Designing a minibinder against a Chloroflexota nucleotidyltransferase domain protein

The target was a nucleotidyltransferase domain-containing protein from Chloroflexota. Its binding site was mostly helical, mixing aromatic and charged side chains, with a short stretch of loop and strand alongside. All structures and binding effects described here were computed, not measured in a laboratory.

Target sequence: MHKDLRRHKLEEREVKLLLERMAGVLREIPGLIAAVLYGSVAEGLPFRDVDVALVVDRRVHPPDRDWELVNRVADRLEAGIPFPPDVHVVNDAPVALRYNVTKGKPFLVRDREAWYAFMERAWDMYFDFAPFARRYLEEMAGER

Starting binder sequence: MTVLELAKKFLMLFAKFYLTDDDDKEEKEKIIEEMKEVLEEYKEKGAYSKEDFDLYNRVKKSR

Predicted complex (target, then binder):
Amino acid sequence: MHKDLRRHKLEEREVKLLLERMAGVLREIPGLIAAVLYGSVAEGLPFRDVDVALVVDRRVHPPDRDWELVNRVADRLEAGIPFPPDVHVVNDAPVALRYNVTKGKPFLVRDREAWYAFMERAWDMYFDFAPFARRYLEEMAGER
Amino acid sequence: MTVLELAKKFLMLFAKFYLTDDDDKEEKEKIIEEMKEVLEEYKEKGAYSKEDFDLYNRVKKSR
Repeated sequence: MHKDLRRHKLEEREVKLLLERMAGVLREIPGLIAAVLYGSVAEGLPFRDVDVALVVDRRVHPPDRDWELVNRVADRLEAGIPFPPDVHVVNDAPVALRYNVTKGKPFLVRDREAWYAFMERAWDMYFDFAPFARRYLEEMAGER
Repeated sequence: MTVLELAKKFLMLFAKFYLTDDDDKEEKEKIIEEMKEVLEEYKEKGAYSKEDFDLYNRVKKSR
């Protein structure tokens, strides 16, 4: 019988400590452009898993070996934080997921220029492929 | 600026907030003020973004 994901909720101070701990855990892993906390924890909502996105240098981590990197990162985080991690490499993720990652909390950024480039590409693609979204529906909706 | 350009500016400000050192409180407050200005520009253009408003509130709570 599972208790549910609503058993965990962190205050802002606790989120900051979690981010610092995760940064320390992942510091020795080469080829990370950025690591980002996203999902329920980043939004201040109750959660069961800690969602972690990795943006990686493809010269170091080819896509066909992402499973090895994900397993290594997950193992390190399980040993270093008190919540189960859910790790994804997001370089080639669906556009909506990449967009959500840009709204997360980056806790390790080794290449600011590449991280900004990732975000700008995600925003450009998201706004091109979600035309009903912000600019049309919000202007025409009566919710204002 | 167009609504699209404002949306990208807002998201860049949001991203910079979390990359700014917690000790640099002046820069963090400046970023929050710039985000507020983008929300006001949405109003001037007759636009509204619940998503951006929610992000702004999250940033204010986490400073």

The 63-residue binder laid its first helix along target residues Tyr116, Met119, Trp123 and Phe127, while its third helix met the target around Tyr99 and Lys103. Each mutant carried one edit to the binder and was compared with the running best, initially the starting design.

The first mutant carried E51I, in the third helix. Glu51 had hydrogen-bonded to target Tyr99 and formed a salt bridge with Lys103, packing against both. Computed binding went down, and the binder could not be placed with confidence. Isoleucine can pack but has no charge or polar atoms in its side chain, so the loss of the polar bonds was the likely cause.

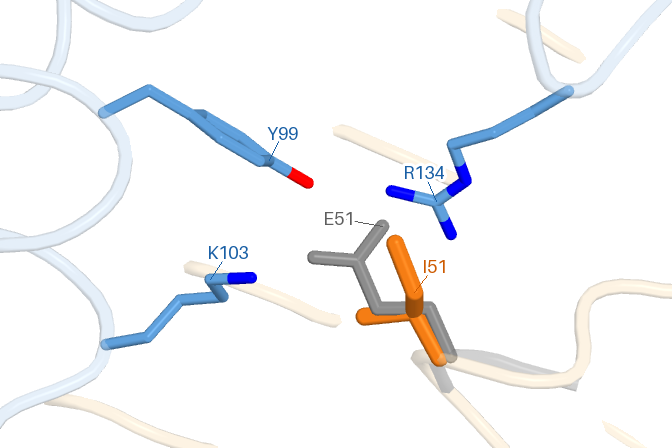
E51I on the earlier pose near target Tyr99 and Lys103, with the old side chain gray, the new one orange and target residues blue. In every panel, a dashed line is a polar contact in that particular model; the description keeps to bonds found in a majority of the models.

A47R put a long, positive side chain in the loop before the third helix, where Ala47 had no steady contact with the target. The mutant scored below the running best and had no reliable pose. The contacts did not explain why.

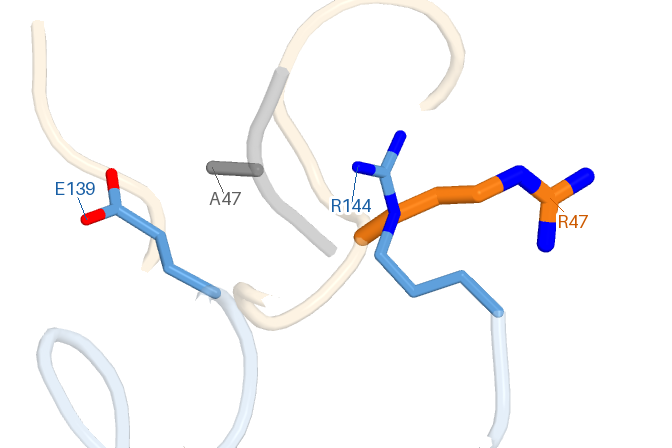
A47R on the earlier pose, near target Glu139 and Arg144.

In the same loop, G46D replaced a glycine that also lacked a lasting target contact. The edit was predicted to be deleterious, leaving the binding mode uncertain. Glycine can adopt backbone angles that other residues find costly, and the loop may have needed them.

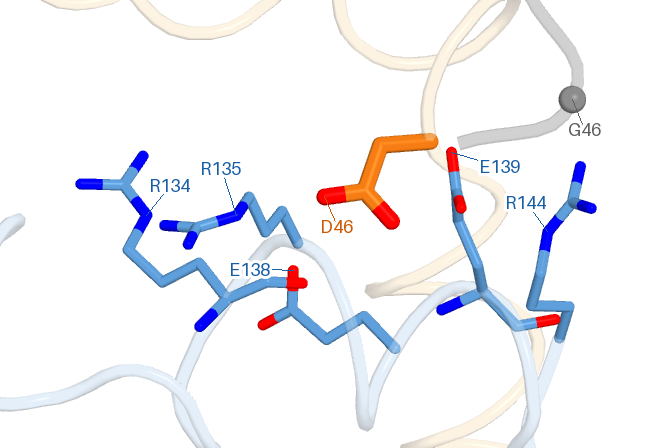
G46D on the earlier pose, near target Arg134, Arg135 and Glu138.

K45E reversed a charge in the second helix, at a lysine with no consistent target partner. This mutant ranked worse and did not dock convincingly. With no contact to lose, the cause remained unclear.

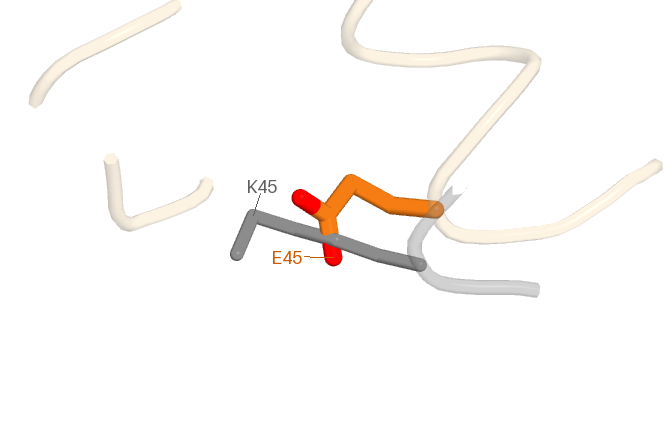
K45E on the earlier pose, with no target residue close enough to draw.

K8I changed the first helix, where Lys8 formed a salt bridge with target Asp124 and lay against Phe127. The result was expected to be a weaker binder, and its placement was doubtful. Lysine suits such a spot because its hydrocarbon stem can cover a ring while its tip reaches an acid; isoleucine probably could not replace that combination.

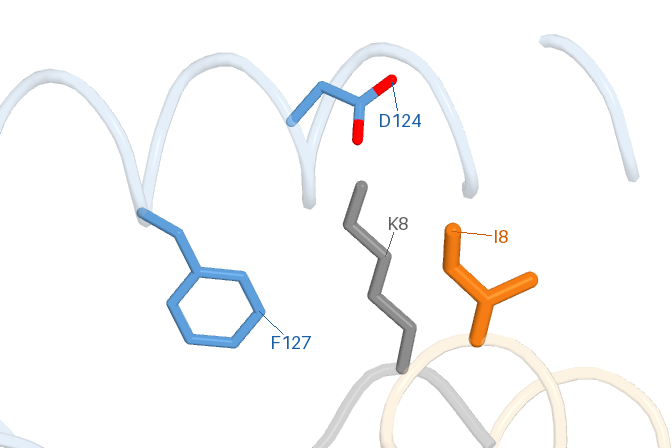
K8I on the earlier pose, beside target Asp124 and Phe127.

G46W returned to the loop glycine, which made no steady contact, with a large aromatic residue. Computed binding fell, again without a trustworthy pose. Since a small acid and a bulky ring fared alike, the loss of glycine itself was a plausible common cause.

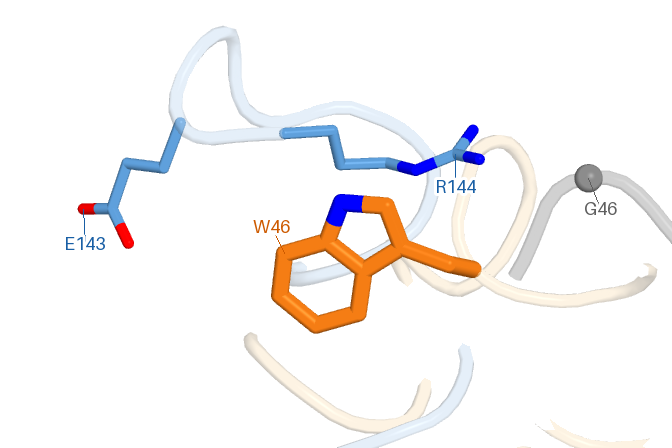
G46W on the earlier pose, near target Glu143 and Arg144.

A7S added a hydroxyl group to Ala7, which rested on target Phe127 from the first helix. The mutant scored above the starting design and became the running best. Ser7 still packed on Phe127 and showed no new hydrogen bond to the target. Its small size presumably preserved the fit, but the contacts did not account for the gain.

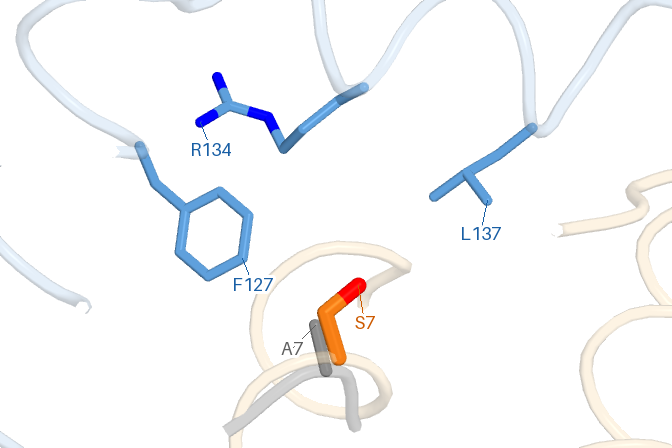
A7S with target Phe127, Arg134 and Leu137.

With Ser7 in place, L11F enlarged Leu11, one helical turn along, which packed against target Trp123 and Phe127. It ranked far worse, and no dependable complex emerged. Although aromatic rings often pack well together, a rigid phenyl group may not have fitted the space that leucine filled.

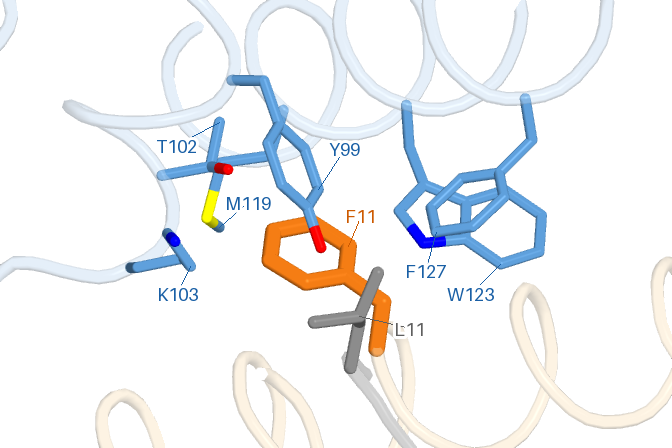
L11F among target Tyr99, Met119, Trp123 and Phe127.

S49I altered the loop leading into the third helix, where Ser49 only grazed target Tyr136 and Leu137. Computed binding dropped sharply and the pose became uncertain. Such faint contacts hardly explained this. Serine often caps the start of a helix, so the edit may have disturbed the binder's own structure.

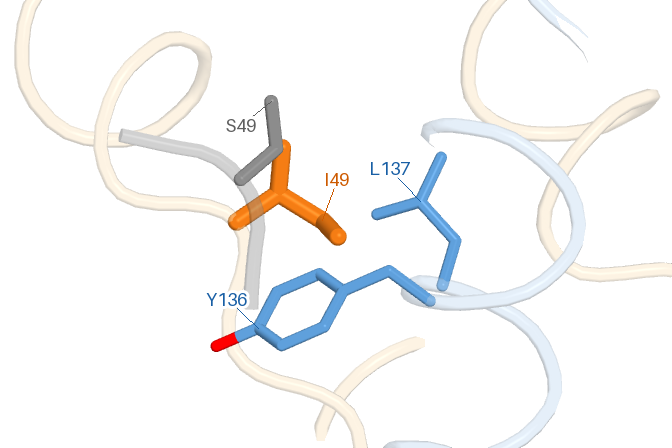
S49I near target Tyr136 and Leu137.

R58A shortened Arg58 in the third helix, which hydrogen-bonded to the backbone of target Ala42 and Lys103 and packed on Glu43. The edit was predicted to be strongly deleterious, with no well-defined binding mode. Arginine can donate hydrogen bonds to separate backbone carbonyls at once, and losing that bridge probably loosened this end of the interface.

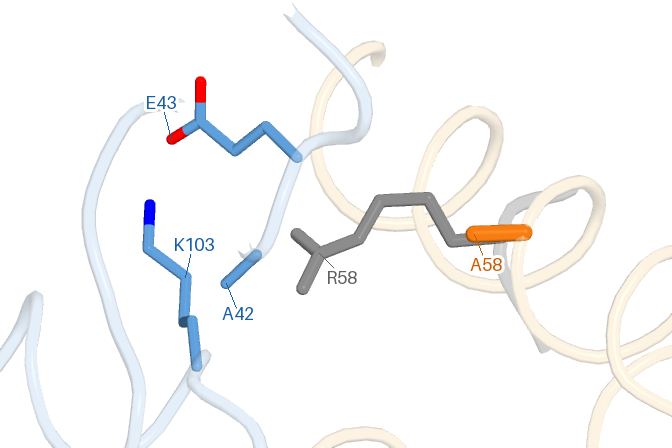
R58A with target Ala42, Glu43 and Lys103.

K8A trimmed the lysine that paired with target Asp124 and leaned on Phe127. The mutant scored far below the running best and could not be positioned reliably. Alanine favors helices, but like isoleucine it is uncharged, so both results pointed to the salt bridge as important.

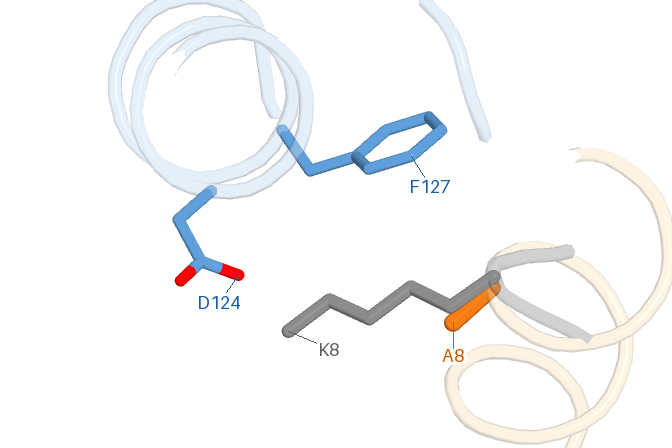
K8A on the earlier pose, beside target Asp124 and Phe127.

L19Y lay near the end of the first helix. Leu19 packed against target Val109, Arg112 and Tyr116, and its backbone hydrogen-bonded to Arg112. This mutant was expected to be a much weaker binder, and its pose was unresolved. Tyrosine keeps the same backbone atoms, so its longer, polar-tipped side chain was the likely misfit.

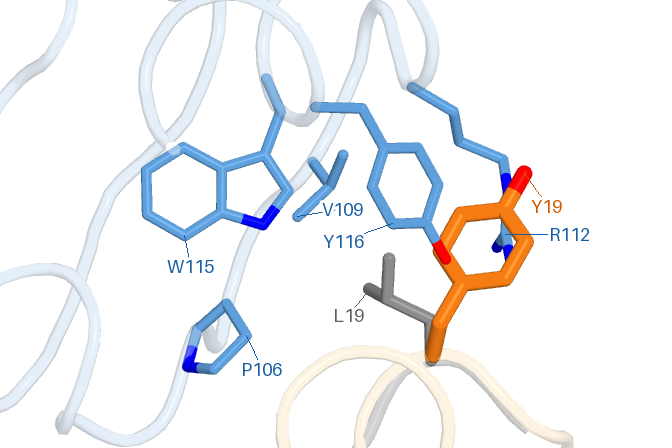
L19Y on the earlier pose, among target Val109, Arg112 and Tyr116.

A15L added bulk one turn earlier, where Ala15 touched target Met119. Computed binding went down steeply, with no credible placement. An alanine in contact suggests that the two backbones lie close together, and leucine may have wedged them apart.

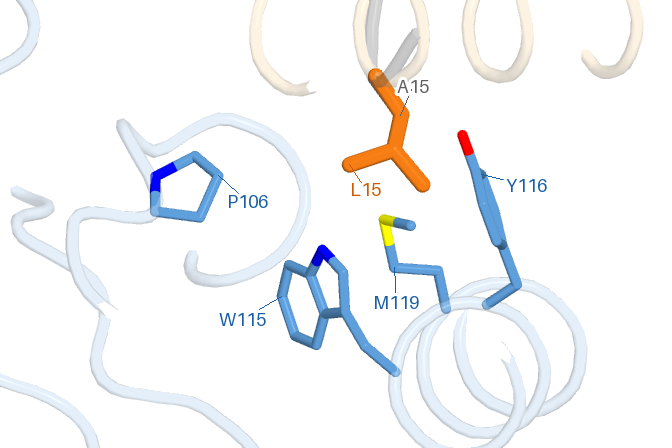
A15L on the earlier pose, near target Trp115, Tyr116 and Met119.

R58Y put an aromatic residue in place of the arginine that bonded to the target backbone at Ala42 and Lys103 and lay against Glu43. It ranked much worse and yielded no secure pose. Neither alanine nor a large side chain with a hydroxyl had substituted, suggesting that arginine's charged, hydrogen-bonding head mattered more than bulk.

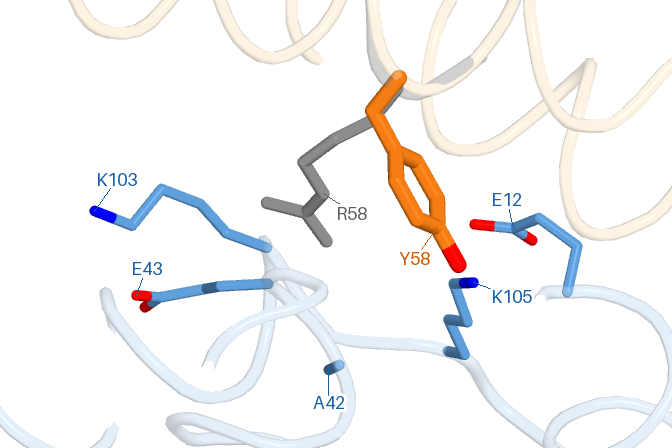
R58Y on the earlier pose, with target Ala42, Glu43 and Lys103.

M12R introduced a charge in the middle of the first helix, where Met12 packed on target Tyr116, Glu120 and Trp123. The edit was predicted to be highly beneficial and joined A7S in the running best. Arg12 gave up Tyr116 but kept the packing on Trp123 and formed a salt bridge with Glu120. The gain probably came from giving that acid a charged partner while still covering the ring, much as Lys8 did a turn away.

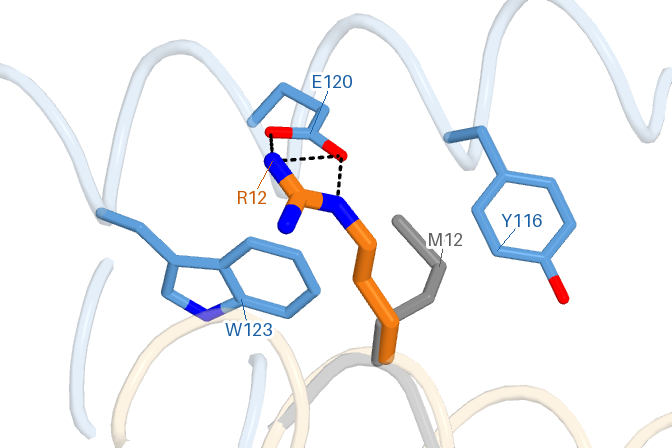
M12R with target Tyr116, Glu120 and Trp123.

L11V tried a smaller side chain at the leucine resting on target Trp123 and Phe127. The mutant scored well below the running best, and its docking was unreliable. Valine is shorter and branches next to the backbone, so it may have left a gap and suited the helix less well.

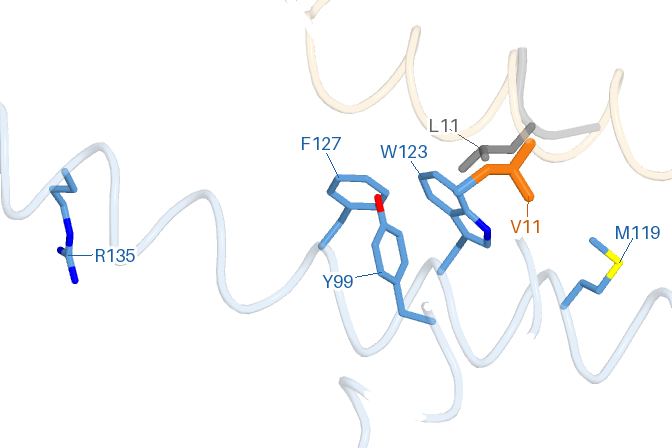
L11V near target Met119, Trp123 and Phe127.

L11Y replaced the same leucine, against target Trp123 and Phe127, with a hydroxyl-bearing ring. Computed binding fell heavily, and no pose stood out. With valine and both aromatics scoring poorly, the position seemed to select for leucine's size and shape, beyond hydrophobicity alone.

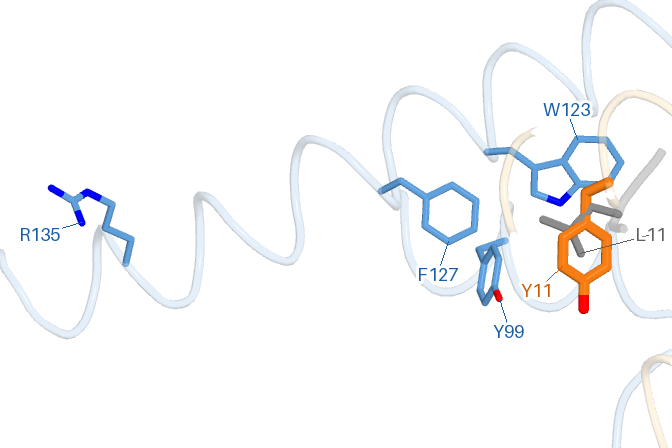
L11Y near target Tyr99, Trp123 and Phe127.

L55I exchanged one isomer for another in the third helix, where Leu55 packed on target Lys103. The mutant was expected to bind far more weakly and lacked a convincing pose. Moving the branch toward the backbone may have spoiled the fit against the lysine's stem or strained the helix.

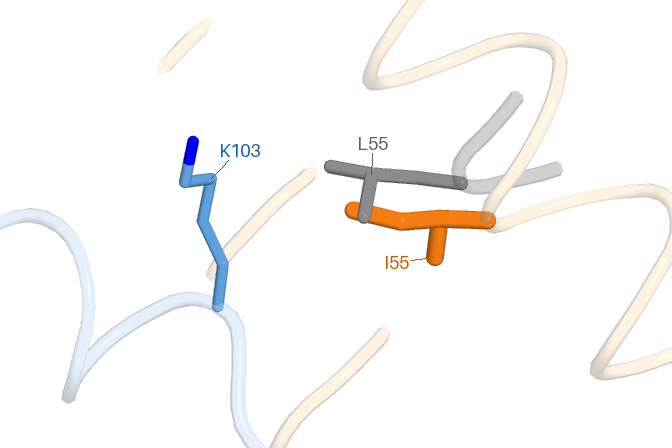
L55I beside target Lys103.

Y18Q replaced Tyr18 in the first helix, whose ring lay on target Lys105 and Pro106. Computed binding went up greatly, and the mutant became the running best. Gln18 left Lys105, stayed on Pro106 and hydrogen-bonded to the backbone of Gly104. Next door, binder Leu19 gained contact with target Pro106 and lost contact with Trp115. The flexible amide probably helped by satisfying a backbone group in the target's loop, although the repacking may also have contributed.

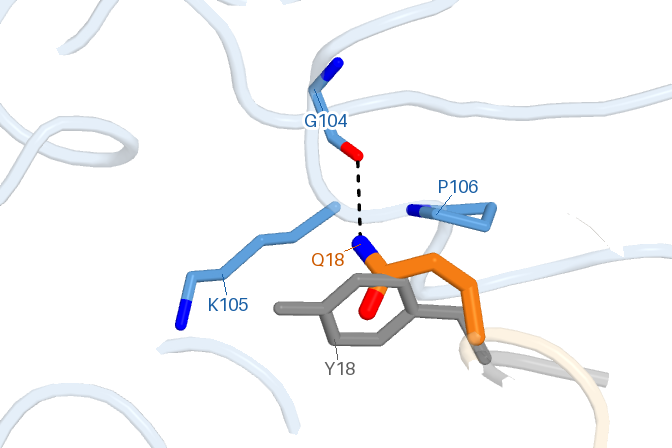
Y18Q with target Gly104, Lys105 and Pro106.

The best design overall combined A7S, M12R and Y18Q. It ranked far better than the starting design, and its interface was predicted with confidence.

Final binder sequence: MTVLELSKKFLRLFAKFQLTDDDDKEEKEKIIEEMKEVLEEYKEKGAYSKEDFDLYNRVKKSR

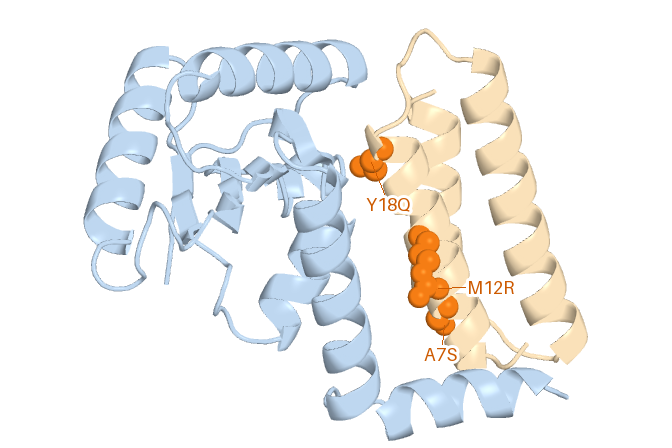
The final complex, with the target pale blue, the binder pale orange and side chains that differ from the start as orange spheres.

For this target, the predictions favored a closely fitted first helix. Binder Leu4 and a small residue at position 7, with serine preferred over alanine, covered target Phe127. Leu11 sat against Trp123 and Phe127, Ala15 against Met119 and Trp123, and Leu19 against Pro106, Arg112 and Tyr116. Aromatic or shorter residues at position 11, and added bulk at 15 or 19, were disfavored.

Around that core, the predictions favored polar groups with specific partners. Long, positive side chains at binder positions 8 and 12 paired with target Asp124 and Glu120 while packing on the neighboring rings, and an amide at 18 reached the Gly104 backbone. Target Lys103 gathered the rest of the interface: binder Glu51 paired with it and bonded to Tyr99, Phe14 and Leu55 packed against it, and Arg58 linked its backbone to that of Ala42. The changes to avoid were those that stripped the charge from positions 8, 51 or 58, reshaped Leu55, or disturbed binder Lys45, Gly46, Ala47 and Ser49, where every edit tried lowered computed binding despite little or no contact with the target.